# Substitutions in a nanobody modelled against a DUF6378 protein

The starting design was a nanobody set against a largely helical surface of its target, a DUF6378 domain-containing protein from Alphaproteobacteria. All structures and binding outcomes were computed, with no experimental measurement. Numbering is sequential along each chain, not by an antibody scheme.

Target: MKAADFLSQVALIVRERGEVYGDPRANLGDTAARWSATLGHKVTPAQVCLCMVDLKMSRLKASPRHLDSLQDICGYISLLAEIVTD

Starting design: QVQLQESGGGLVQAGGSLRLSCAASGSVTSRNLMGWYRQAPGKQREFVAISIRKNTDIAGSVKGRFTISRDNAKNTVYLQMNSLEPEDTAVYYCNVQAGGYMYWGQGTQVTVSA

Computed backbone of the complex, before any changes:
């Protein structure tokens, strides 16, 4: 699979997930609030994206060919890019 | 655990049309990426079209001539190929992404004669 084709697939997946599961920005906000309560200090939606990338990197270390983890990393980075370009 | 069954290839004259079909069985739903790649003799396999539920993407080289559609109830993807050219001659492969892996069909030959 060419890199550009992979990125086009990530774009399609992000669109599909937004249509099925609702606004990912709202979901990141809810997650950040829950993690803030768990950790006892403020966690931002941007930090949720970074931590989810870390989780997926750990999965790739064990399974380097796992497409879902590759797609999810790009998905979370894309959401982070959306947050920081507001 | 995914099996792919392709059909619809064959020989056609330039300007003609073909419709390829690919039925997926096993652990596949409408939320899995399904699509088509092709490989011409002496060339690398290249992207043609992909779908997930109602969302689609099509390679620029065939946009306007090829259309991908999907019957989610049958887990079947279709490639409608119109205005076929000799350069479209290739083995066309069905692809499904499921469980973190890519699954490929055996391929179906499309031959477009001048």
């Amino acid at each position: 699979m060419k890199a550009a084709d992979f990125l086009s697939q990530v774009a399609l997946i992000v669109r599909e997930r937004g249509e099925v599961y609702g606004d990912p920005r709202a979901n990141l906000g809810d997650t950040a609030a829950r993690w803030s309560a768990t950790l006892g200090h403020k966690v931002t939606p941007a930090q949720v994206c970074l931590c989810m990338v870390d989780l997926k990197m750990s999965r790739l270390k064990a399974s380097p060919r796992h497409l879902d983890s590759l797609q999810d990393i790009c998905g979370y980075i894309s959401l982070l890019a959306e947050i920081v370009t507001d | 655990q995914v099996q792919l069954q392709e059909s619809g290839g064959g020989l056609v004259q330039a300007g003609g049309s073909l419709r390829l079909s690919c039925a997926a069985s096993g652990s596949v739903t409408s939320r899995n990426l399904m699509g088509w790649y092709r490989q011409a003799p002496g060339k690398q396999r290249e992207f043609v079209a992909i779908s997930i539920r109602k969302n689609t993407d099509i390679a620029g080289s065939v946009k306007g001539r090829f259309t991908i559609s999907r019957d989610n109830a049958k887990n079947t993807v279709y490639l409608q190929m119109n205005s076929l050219e000799p350069e479209d001659t290739a083995v066309y492969y069905c692809n499904v992404q499921a469980g973190g892996y890519m699954y490929w069909g055996q391929g179906t030959q499309v031959t477009v004669s001048a």

The binder's CDR2 lay along the target helix bearing Gln9, Leu12, Glu16 and Glu19, while CDR1 touched target Ile13. CDR3 reached target Leu67 and Gln71, and framework residues met the target's N-terminal end. Each trial modified the parent, the best design up to that point.

## Trial 1: Asn32Arg/Asn55Ile/Gly99Asn

Binder Asn32 (CDR1) had no stable contact, and Gly99 (CDR3) grazed target His66 and Asp68. Asn55 (CDR2) packed against target Leu12 and Arg15 and hydrogen-bonded to Glu16 and Glu19. Following these substitutions, predicted binding was enhanced, and the variant became the parent.

Arg32 formed salt bridges with target Asp68 and Asp72, hydrogen-bonded to Gln71 and the Asp68 backbone, and packed against Ile13. Ile55 replaced hydrogen bonds with packing, and Asn99 contacted little. Charge pairing plausibly helped, although no substitution was isolated.

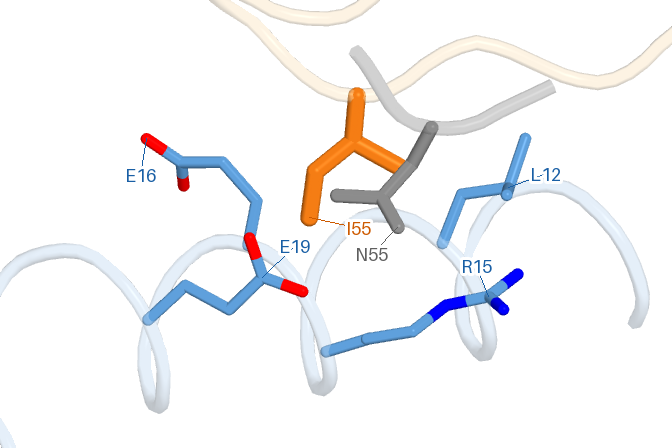
Asn55Ile beside target Leu12, Arg15, Glu16 and Glu19, with the old side chain gray, the new one orange and target residues blue. These views use one predicted model apiece and draw its polar contacts as dashes; the description keeps to bonds found in a majority of the models.

## Trial 2: Leu33Ile/Ile52Leu/Ile55Asn

Binder Leu33 (CDR1) rested on target Gln9 and Ile13, Ile52 (CDR2) on Leu12, Ile13 and Glu16, and Ile55 on Leu12, Arg15, Glu16 and Glu19. The variant was predicted to lose affinity and was set aside.

Ile33 and Leu52 kept the same partners, while Asn55 touched only target Arg15 and Glu19. Binder Arg32 lost its packing and its hydrogen bond to the target backbone, which may have contributed.

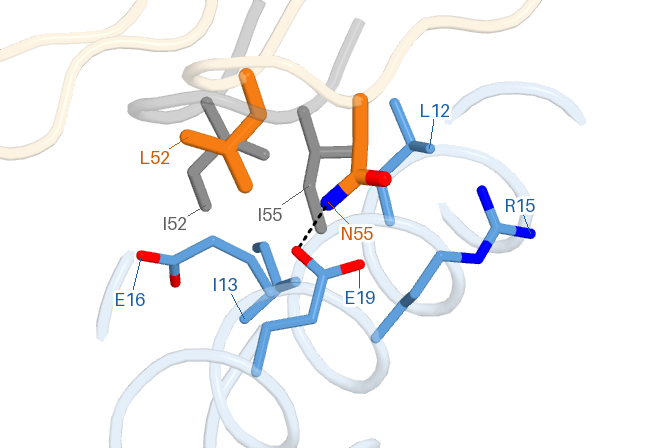
Ile55Asn and Ile52Leu with target Leu12, Ile13, Arg15, Glu16 and Glu19.

## Trial 3: Ile52Leu/Asp57Leu

Binder Ile52 sat against target Leu12, Ile13 and Glu16, and Asp57 (CDR2) brushed Leu12. Introducing this pair gave much looser predicted binding, so the parent stayed.

Leu52 preserved the packing, and Leu57 met target Ser8. Binder Arg32 and Gly100 both lost hydrogen bonds to the target Asp68 backbone, suggesting a cost away from the substituted sites.

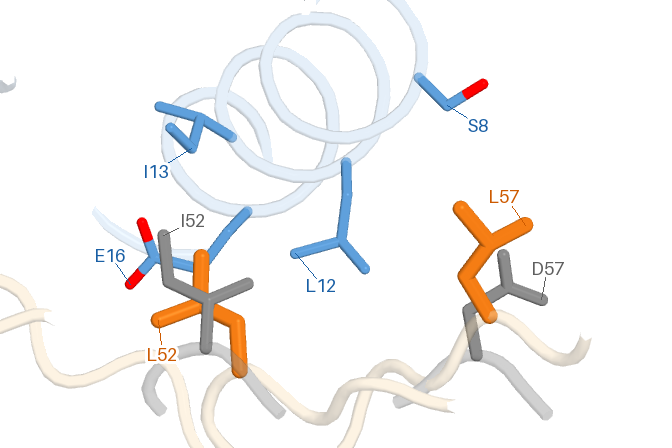
Ile52Leu and Asp57Leu with target Ser8, Leu12, Ile13 and Glu16.

## Trial 4: Ile52Leu/Met102Gly

Ile52Leu, facing the same helix, was now paired with replacement of binder Met102 (CDR3), which packed against target Met1 and Leu67. On evaluation, the pair helped predicted binding and was carried forward.

Leu52 again kept its partners, and Gly102 only grazed target Leu67. Binder framework residues Tyr37, Gln44 and Trp104 gained packing on target Asp5, Lys2 and Met1, respectively. Removing the methionine may have let the framework settle closer.

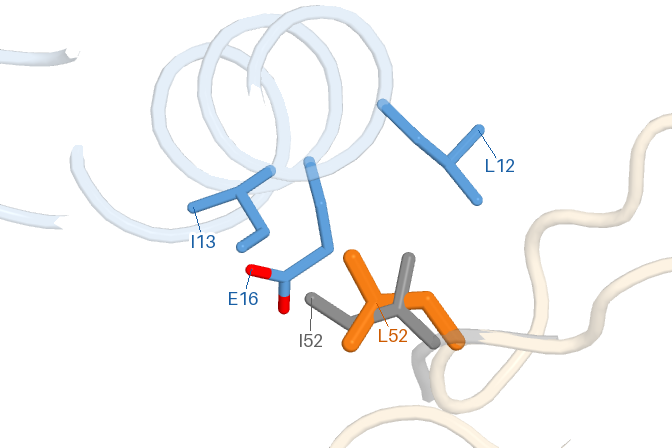
Ile52Leu with target Leu12, Ile13 and Glu16.

## Trial 5: Arg32Phe/Arg53Met

Binder Arg32 formed salt bridges with target Asp68 and Asp72, and Arg53 (CDR2) formed one with Glu16. Following their replacement, predicted binding was reduced, and the parent was retained.

Phe32 found no stable contact, and Met53 merely packed on target Glu16. Neutral side chains could not pair with these carboxylates, the likely cost.

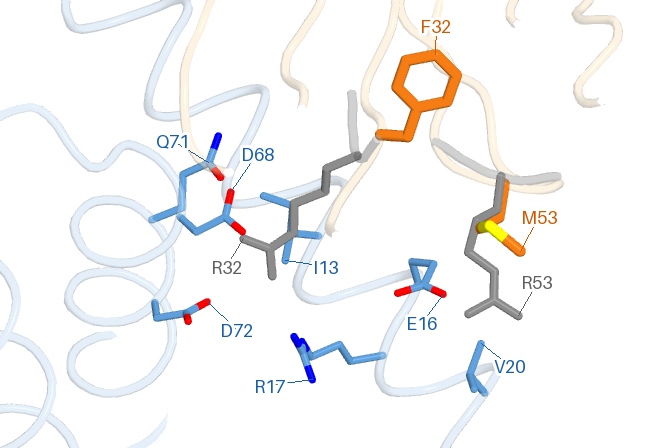
Arg32Phe and Arg53Met with target Glu16, Asp68, Gln71, Asp72 and nearby residues.

## Trial 6: Arg32Asn/Leu52Ile

These reversions replaced binder Arg32, which engaged target Asp68, Gln71 and Asp72, and Leu52, which covered Leu12, Ile13 and Glu16. The variant was predicted to lose much affinity and was dropped.

It could not be placed reliably on the target. Because isoleucine had served at position 52 in earlier parents, losing the arginine was the likelier cause.

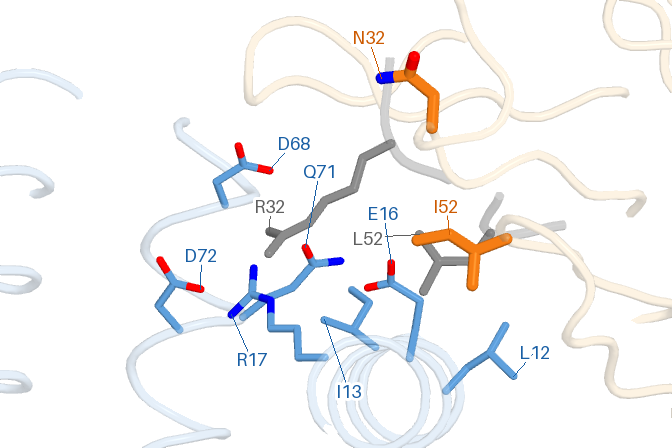
Arg32Asn and Leu52Ile with target Leu12, Ile13, Glu16, Asp68, Gln71 and Asp72.

## Trial 7: Gln97His/Gly100Lys

In CDR3, Gln97 packed on target Leu67 and hydrogen-bonded to Asp68 and Gln71, while Gly100 made backbone-to-backbone hydrogen bonds with Leu67 and Asp68. Introducing both substitutions gave far looser predicted binding, and neither was kept.

No dependable pose emerged. Histidine may have disturbed the polar network, or the close backbone pairing may have required glycine's small size and flexibility.

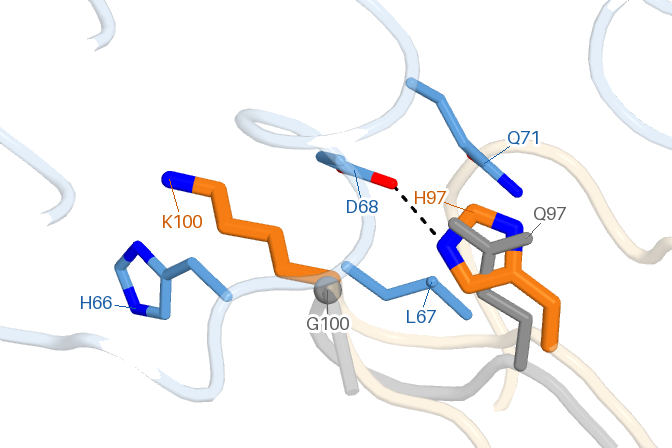
Gln97His and Gly100Lys with target His66, Leu67, Asp68 and Gln71.

## Trial 8: Ile50Val/Leu52Ala/Ile55Pro

In CDR2, Ile50 touched target Gln9, while Leu52 and Ile55 covered the helix from Leu12 to Glu19. On evaluation, the substitutions neither clearly helped nor hurt predicted binding, leaving the parent in place.

All three smaller residues packed on target Leu12, and Ala52 and Pro55 also reached Glu16. Binder Arg53 gained a backbone hydrogen bond to target Glu16, and Arg32 regained its hydrogen bond to the Asp68 backbone, perhaps offsetting the reduced packing.

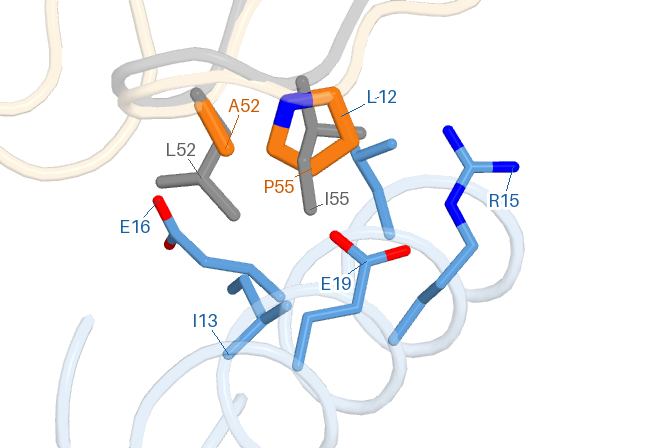
Ile55Pro and Leu52Ala with target Leu12, Ile13, Arg15, Glu16 and Glu19.

## Trial 9: Leu33Ile/Ile55Asn/Asp57Leu

Binder Leu33 contacted target Gln9 and Ile13, Ile55 lay between Leu12 and Glu19, and Asp57 had no stable partner. Following these substitutions, predicted binding was enhanced, giving a new parent.

Ile33 kept its contacts, Asn55 hydrogen-bonded to target Glu19, and Leu57 grazed Ser8. The binder's Thr56 backbone gained a hydrogen bond to target Arg15. All three substitutions had appeared in unfavorable variants, so their value seemed to depend on context.

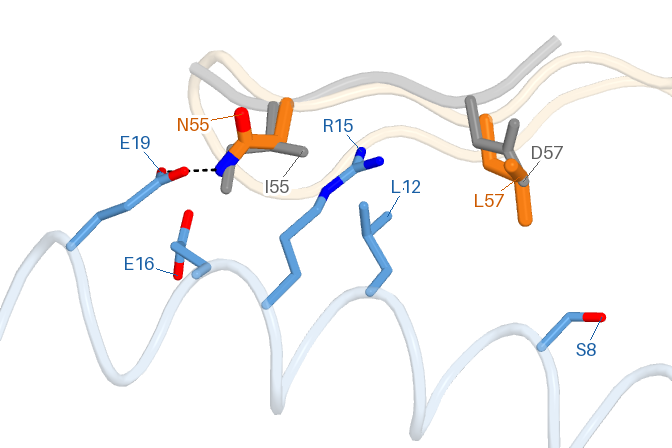
Ile55Asn and Asp57Leu with target Ser8, Leu12, Arg15, Glu16 and Glu19.

## Trial 10: Leu57His/Tyr101Ser

Binder Leu57 brushed target Ser8, and Tyr101 (CDR3) packed against Arg65 and His66 in a target loop. The variant was predicted to lose affinity and was not adopted.

His57 remained peripheral, whereas Ser101 only grazed target Leu67. The broad aromatic ring had probably supplied useful packing.

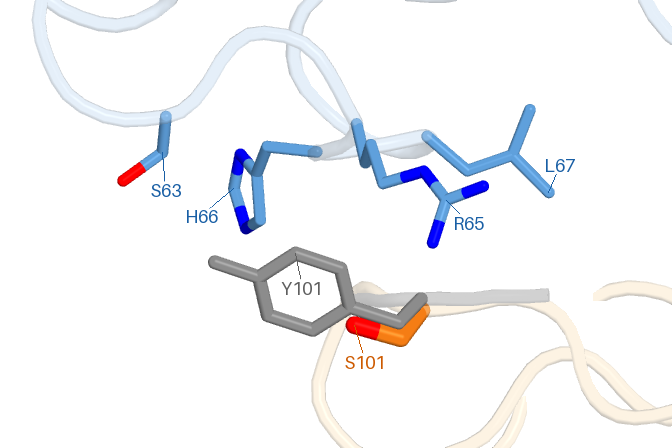
Tyr101Ser with target Ser63, Arg65, His66 and Leu67.

## Trial 11: Arg32His/Leu52Tyr/Arg53Lys

Binder Arg32 paired with target Asp68 and Asp72, Leu52 packed around Leu12, and Arg53 paired with Glu16. Introducing the three substitutions gave much looser predicted binding, and the parent stood.

The modelled placement was unreliable. Histidine, shorter and mostly neutral, was probably a poor substitute at the aspartates, and tyrosine may have crowded the helix.

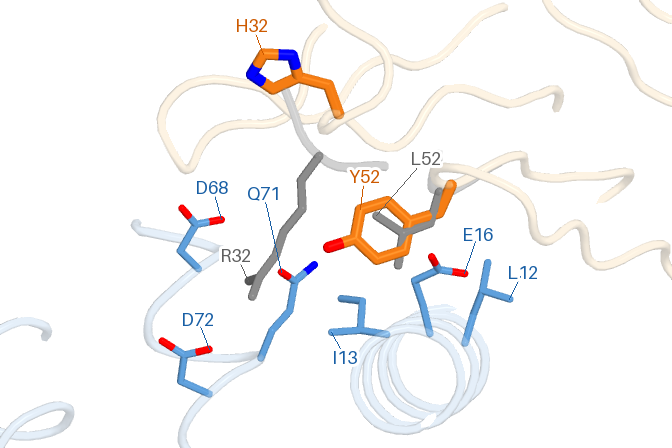
Leu52Tyr and Arg32His with target Leu12, Ile13, Glu16, Asp68, Gln71 and Asp72.

## Trial 12: Ile50Tyr/Leu52His/Tyr101Gln

Binder Ile50 and Leu52 together covered target Gln9, Leu12, Ile13 and Glu16, and Tyr101 lay on Arg65 and His66. On evaluation, the combination badly hurt predicted binding and was discarded.

No trustworthy pose was obtained. Polar rings may have fitted poorly against the hydrophobic patch, although the loss of Tyr101 could also have mattered.

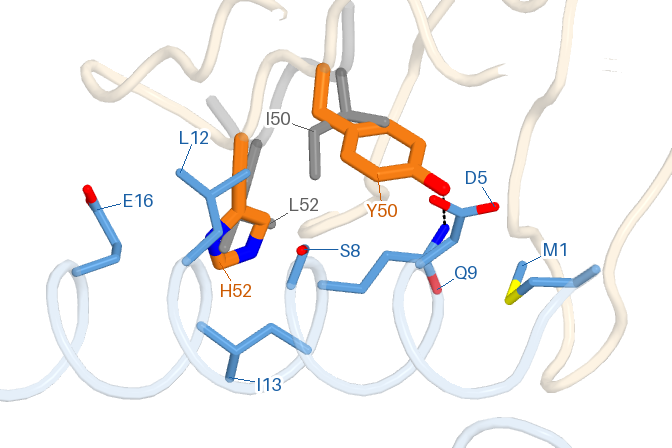
Leu52His and Ile50Tyr with target Gln9, Leu12, Ile13, Glu16 and nearby residues.

## Trial 13: Arg32Tyr/Asn95Gln/Tyr101Ala

Binder Arg32 engaged the target aspartates, Asn95 (CDR3) grazed target Met1 and Gln9, and Tyr101 contacted Arg65 and His66. Following these substitutions, predicted binding was greatly reduced, and the parent was kept.

Tyr32 had no stable partner, while Gln95 and Ala101 made only marginal contacts. Binder Arg31 took up a salt bridge with target Asp68, apparently too little to compensate.

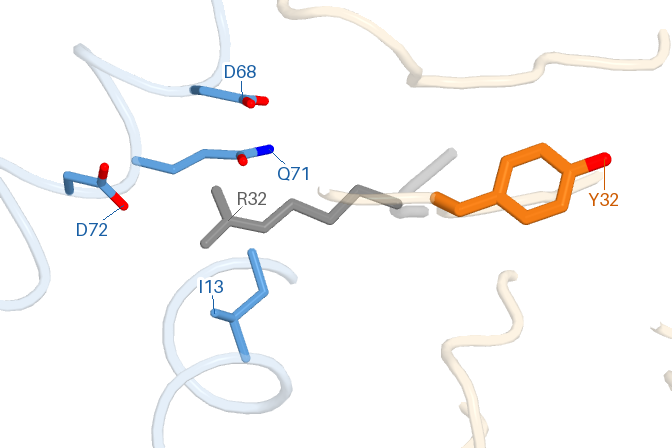
Arg32Tyr with target Ile13, Asp68, Gln71 and Asp72.

## Trial 14: Asn55Glu/Thr56Ser/Gly100Lys

Binder Asn55 hydrogen-bonded to target Glu19, the Thr56 backbone to Arg15, and the Gly100 backbone to Leu67 and Asp68. The variant was predicted to lose much affinity and was rejected.

As with the earlier Gly100Lys variant, no reliable pose was found. Repulsion between Glu55 and target Glu16 and Glu19 was another possible cause.

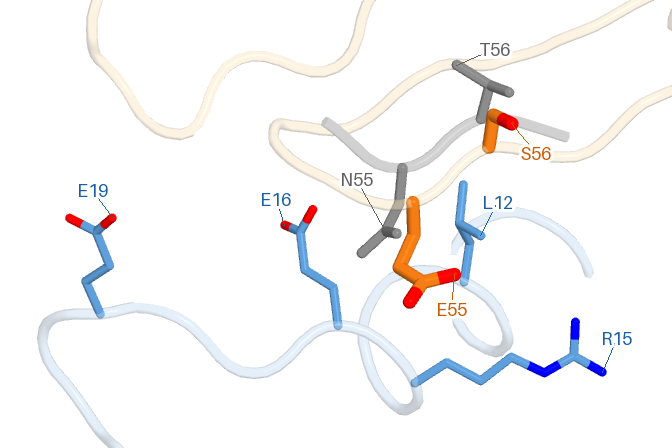
Asn55Glu and Thr56Ser with target Leu12, Arg15, Glu16 and Glu19.

## Trial 15: Arg31Ile/Lys54Arg

Neither Arg31 (CDR1) nor Lys54 (CDR2) had a stable target contact. Introducing this pair gave tighter predicted binding, and the variant became the parent.

Ile31 remained unengaged, but Arg54 packed on target Glu16 and Val20 and hydrogen-bonded through its backbone to Glu16. The binder's Arg53 backbone also bonded to target Glu16, and Arg32 recovered its bond to the Asp68 backbone. These gains probably outweighed some lost packing on target Ile13 and Asp5.

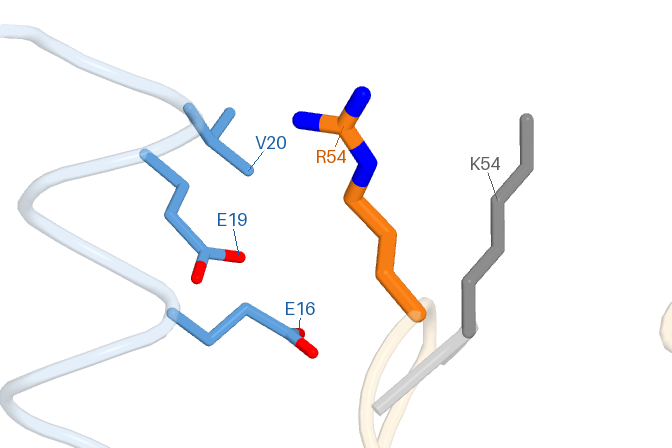
Lys54Arg with target Glu16, Glu19 and Val20.

## Trial 16: Leu52Tyr/Arg54Val/Gln97His

Binder Leu52 packed around target Leu12, Arg54 against Glu16 and Val20, and Gln97 hydrogen-bonded to Asp68 and Gln71. On evaluation, the substitutions severely hurt predicted binding and were not retained.

Tyr52 kept the same partners, but Val54 only grazed target Glu16. His97 bonded to target Gln9 and Gln71, leaving Asp68. A weakened hold on both acidic residues was a plausible explanation.

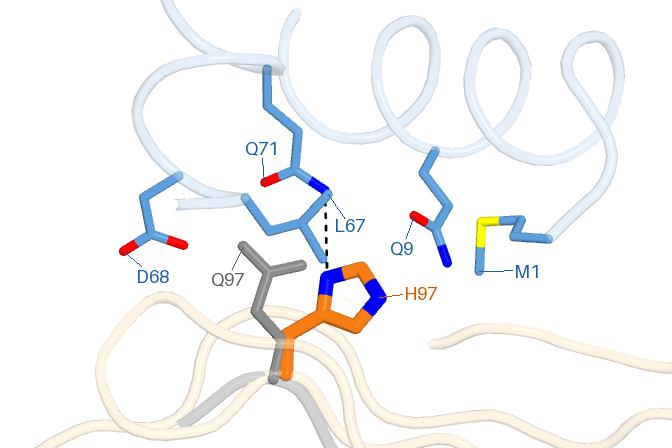
Gln97His with target Met1, Gln9, Leu67, Asp68 and Gln71.

## Trial 17: Arg53Tyr/Leu57Phe

Binder Arg53 bonded to target Glu16 through its backbone, and Leu57 brushed Ser8 and Leu12. Following these substitutions, predicted binding was reduced, so the parent remained.

Tyr53 kept the backbone bond, and Phe57 packed on target Leu12, but binder Arg54 and Asn55 lost packing on target Glu16 and Leu12, respectively. Removing positive charge near the glutamates may also have been costly.

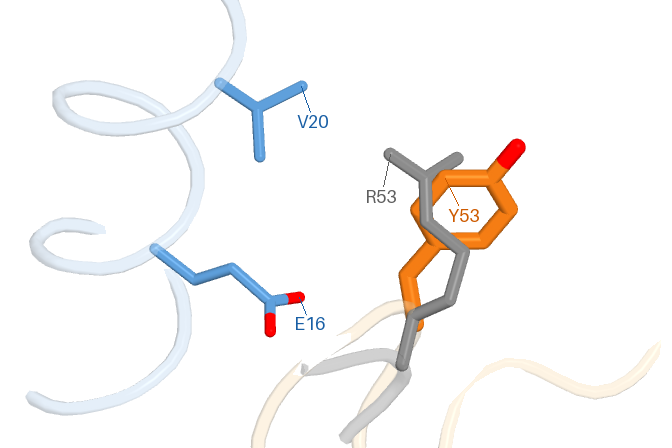
Arg53Tyr with target Glu16 and Val20.

## Trial 18: Leu52Val/Arg54Ile/Gln97Val

Binder Leu52 covered target Leu12, Ile13 and Glu16, Arg54 reached Glu16 and Val20, and Gln97 bonded to Asp68 and Gln71. The variant was predicted to lose much affinity and was set aside.

Val52 preserved its contacts, and Ile54 held target Glu16 but not Val20. Val97 still packed on target Leu67 but could not form side-chain hydrogen bonds, probably a substantial loss.

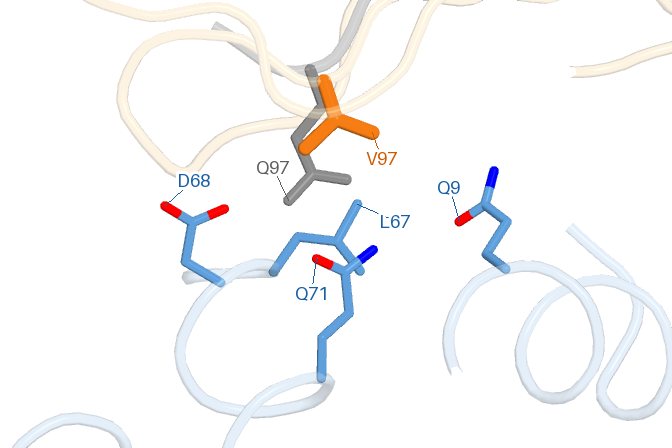
Gln97Val with target Gln9, Leu67, Asp68 and Gln71.

## The final design

The best design came from trial 15 and carried Arg31Ile/Asn32Arg/Leu33Ile/Ile52Leu/Lys54Arg/Asp57Leu/Gly99Asn/Met102Gly relative to the start. It was predicted to bind far better than the starting design, with a confidently modelled interface.

Final design: QVQLQESGGGLVQAGGSLRLSCAASGSVTSIRIMGWYRQAPGKQREFVAISLRRNTLIAGSVKGRFTISRDNAKNTVYLQMNSLEPEDTAVYYCNVQANGYGYWGQGTQVTVSA

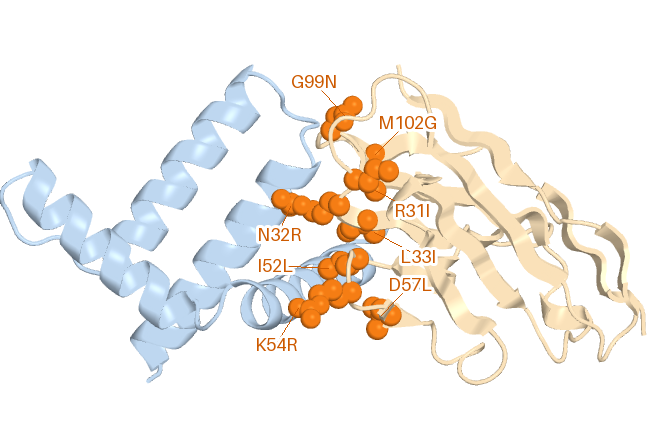
The final complex, with the target pale blue, the binder pale orange and side chains that differ from the start as orange spheres.

## What the predictions favor

At target Asp68, Gln71 and Asp72, the predictions favored arginine at binder position 32, supported by a hydrogen-bonding glutamine at 97. Beside these, they favored Gly100 for backbone pairing with target Leu67 and Asp68, and aromatic Tyr101 against Arg65 and His66.

Along the target helix from Gln9 to Glu16, aliphatic side chains suited binder positions 33, 50 and 52, with smaller ones tolerated at 50 and 52. Around target Glu16, Glu19 and Val20, arginines at binder positions 53 and 54 were preferred, with asparagine at 55, although isoleucine also served there.

The predictions disfavored variants that replaced Arg32 or Gln97, shortened Tyr101 or Arg54, or placed rings at binder positions 50 or 52, lysine at 100 or glutamate at 55. Since every trial combined substitutions, each of these preferences remains an inference.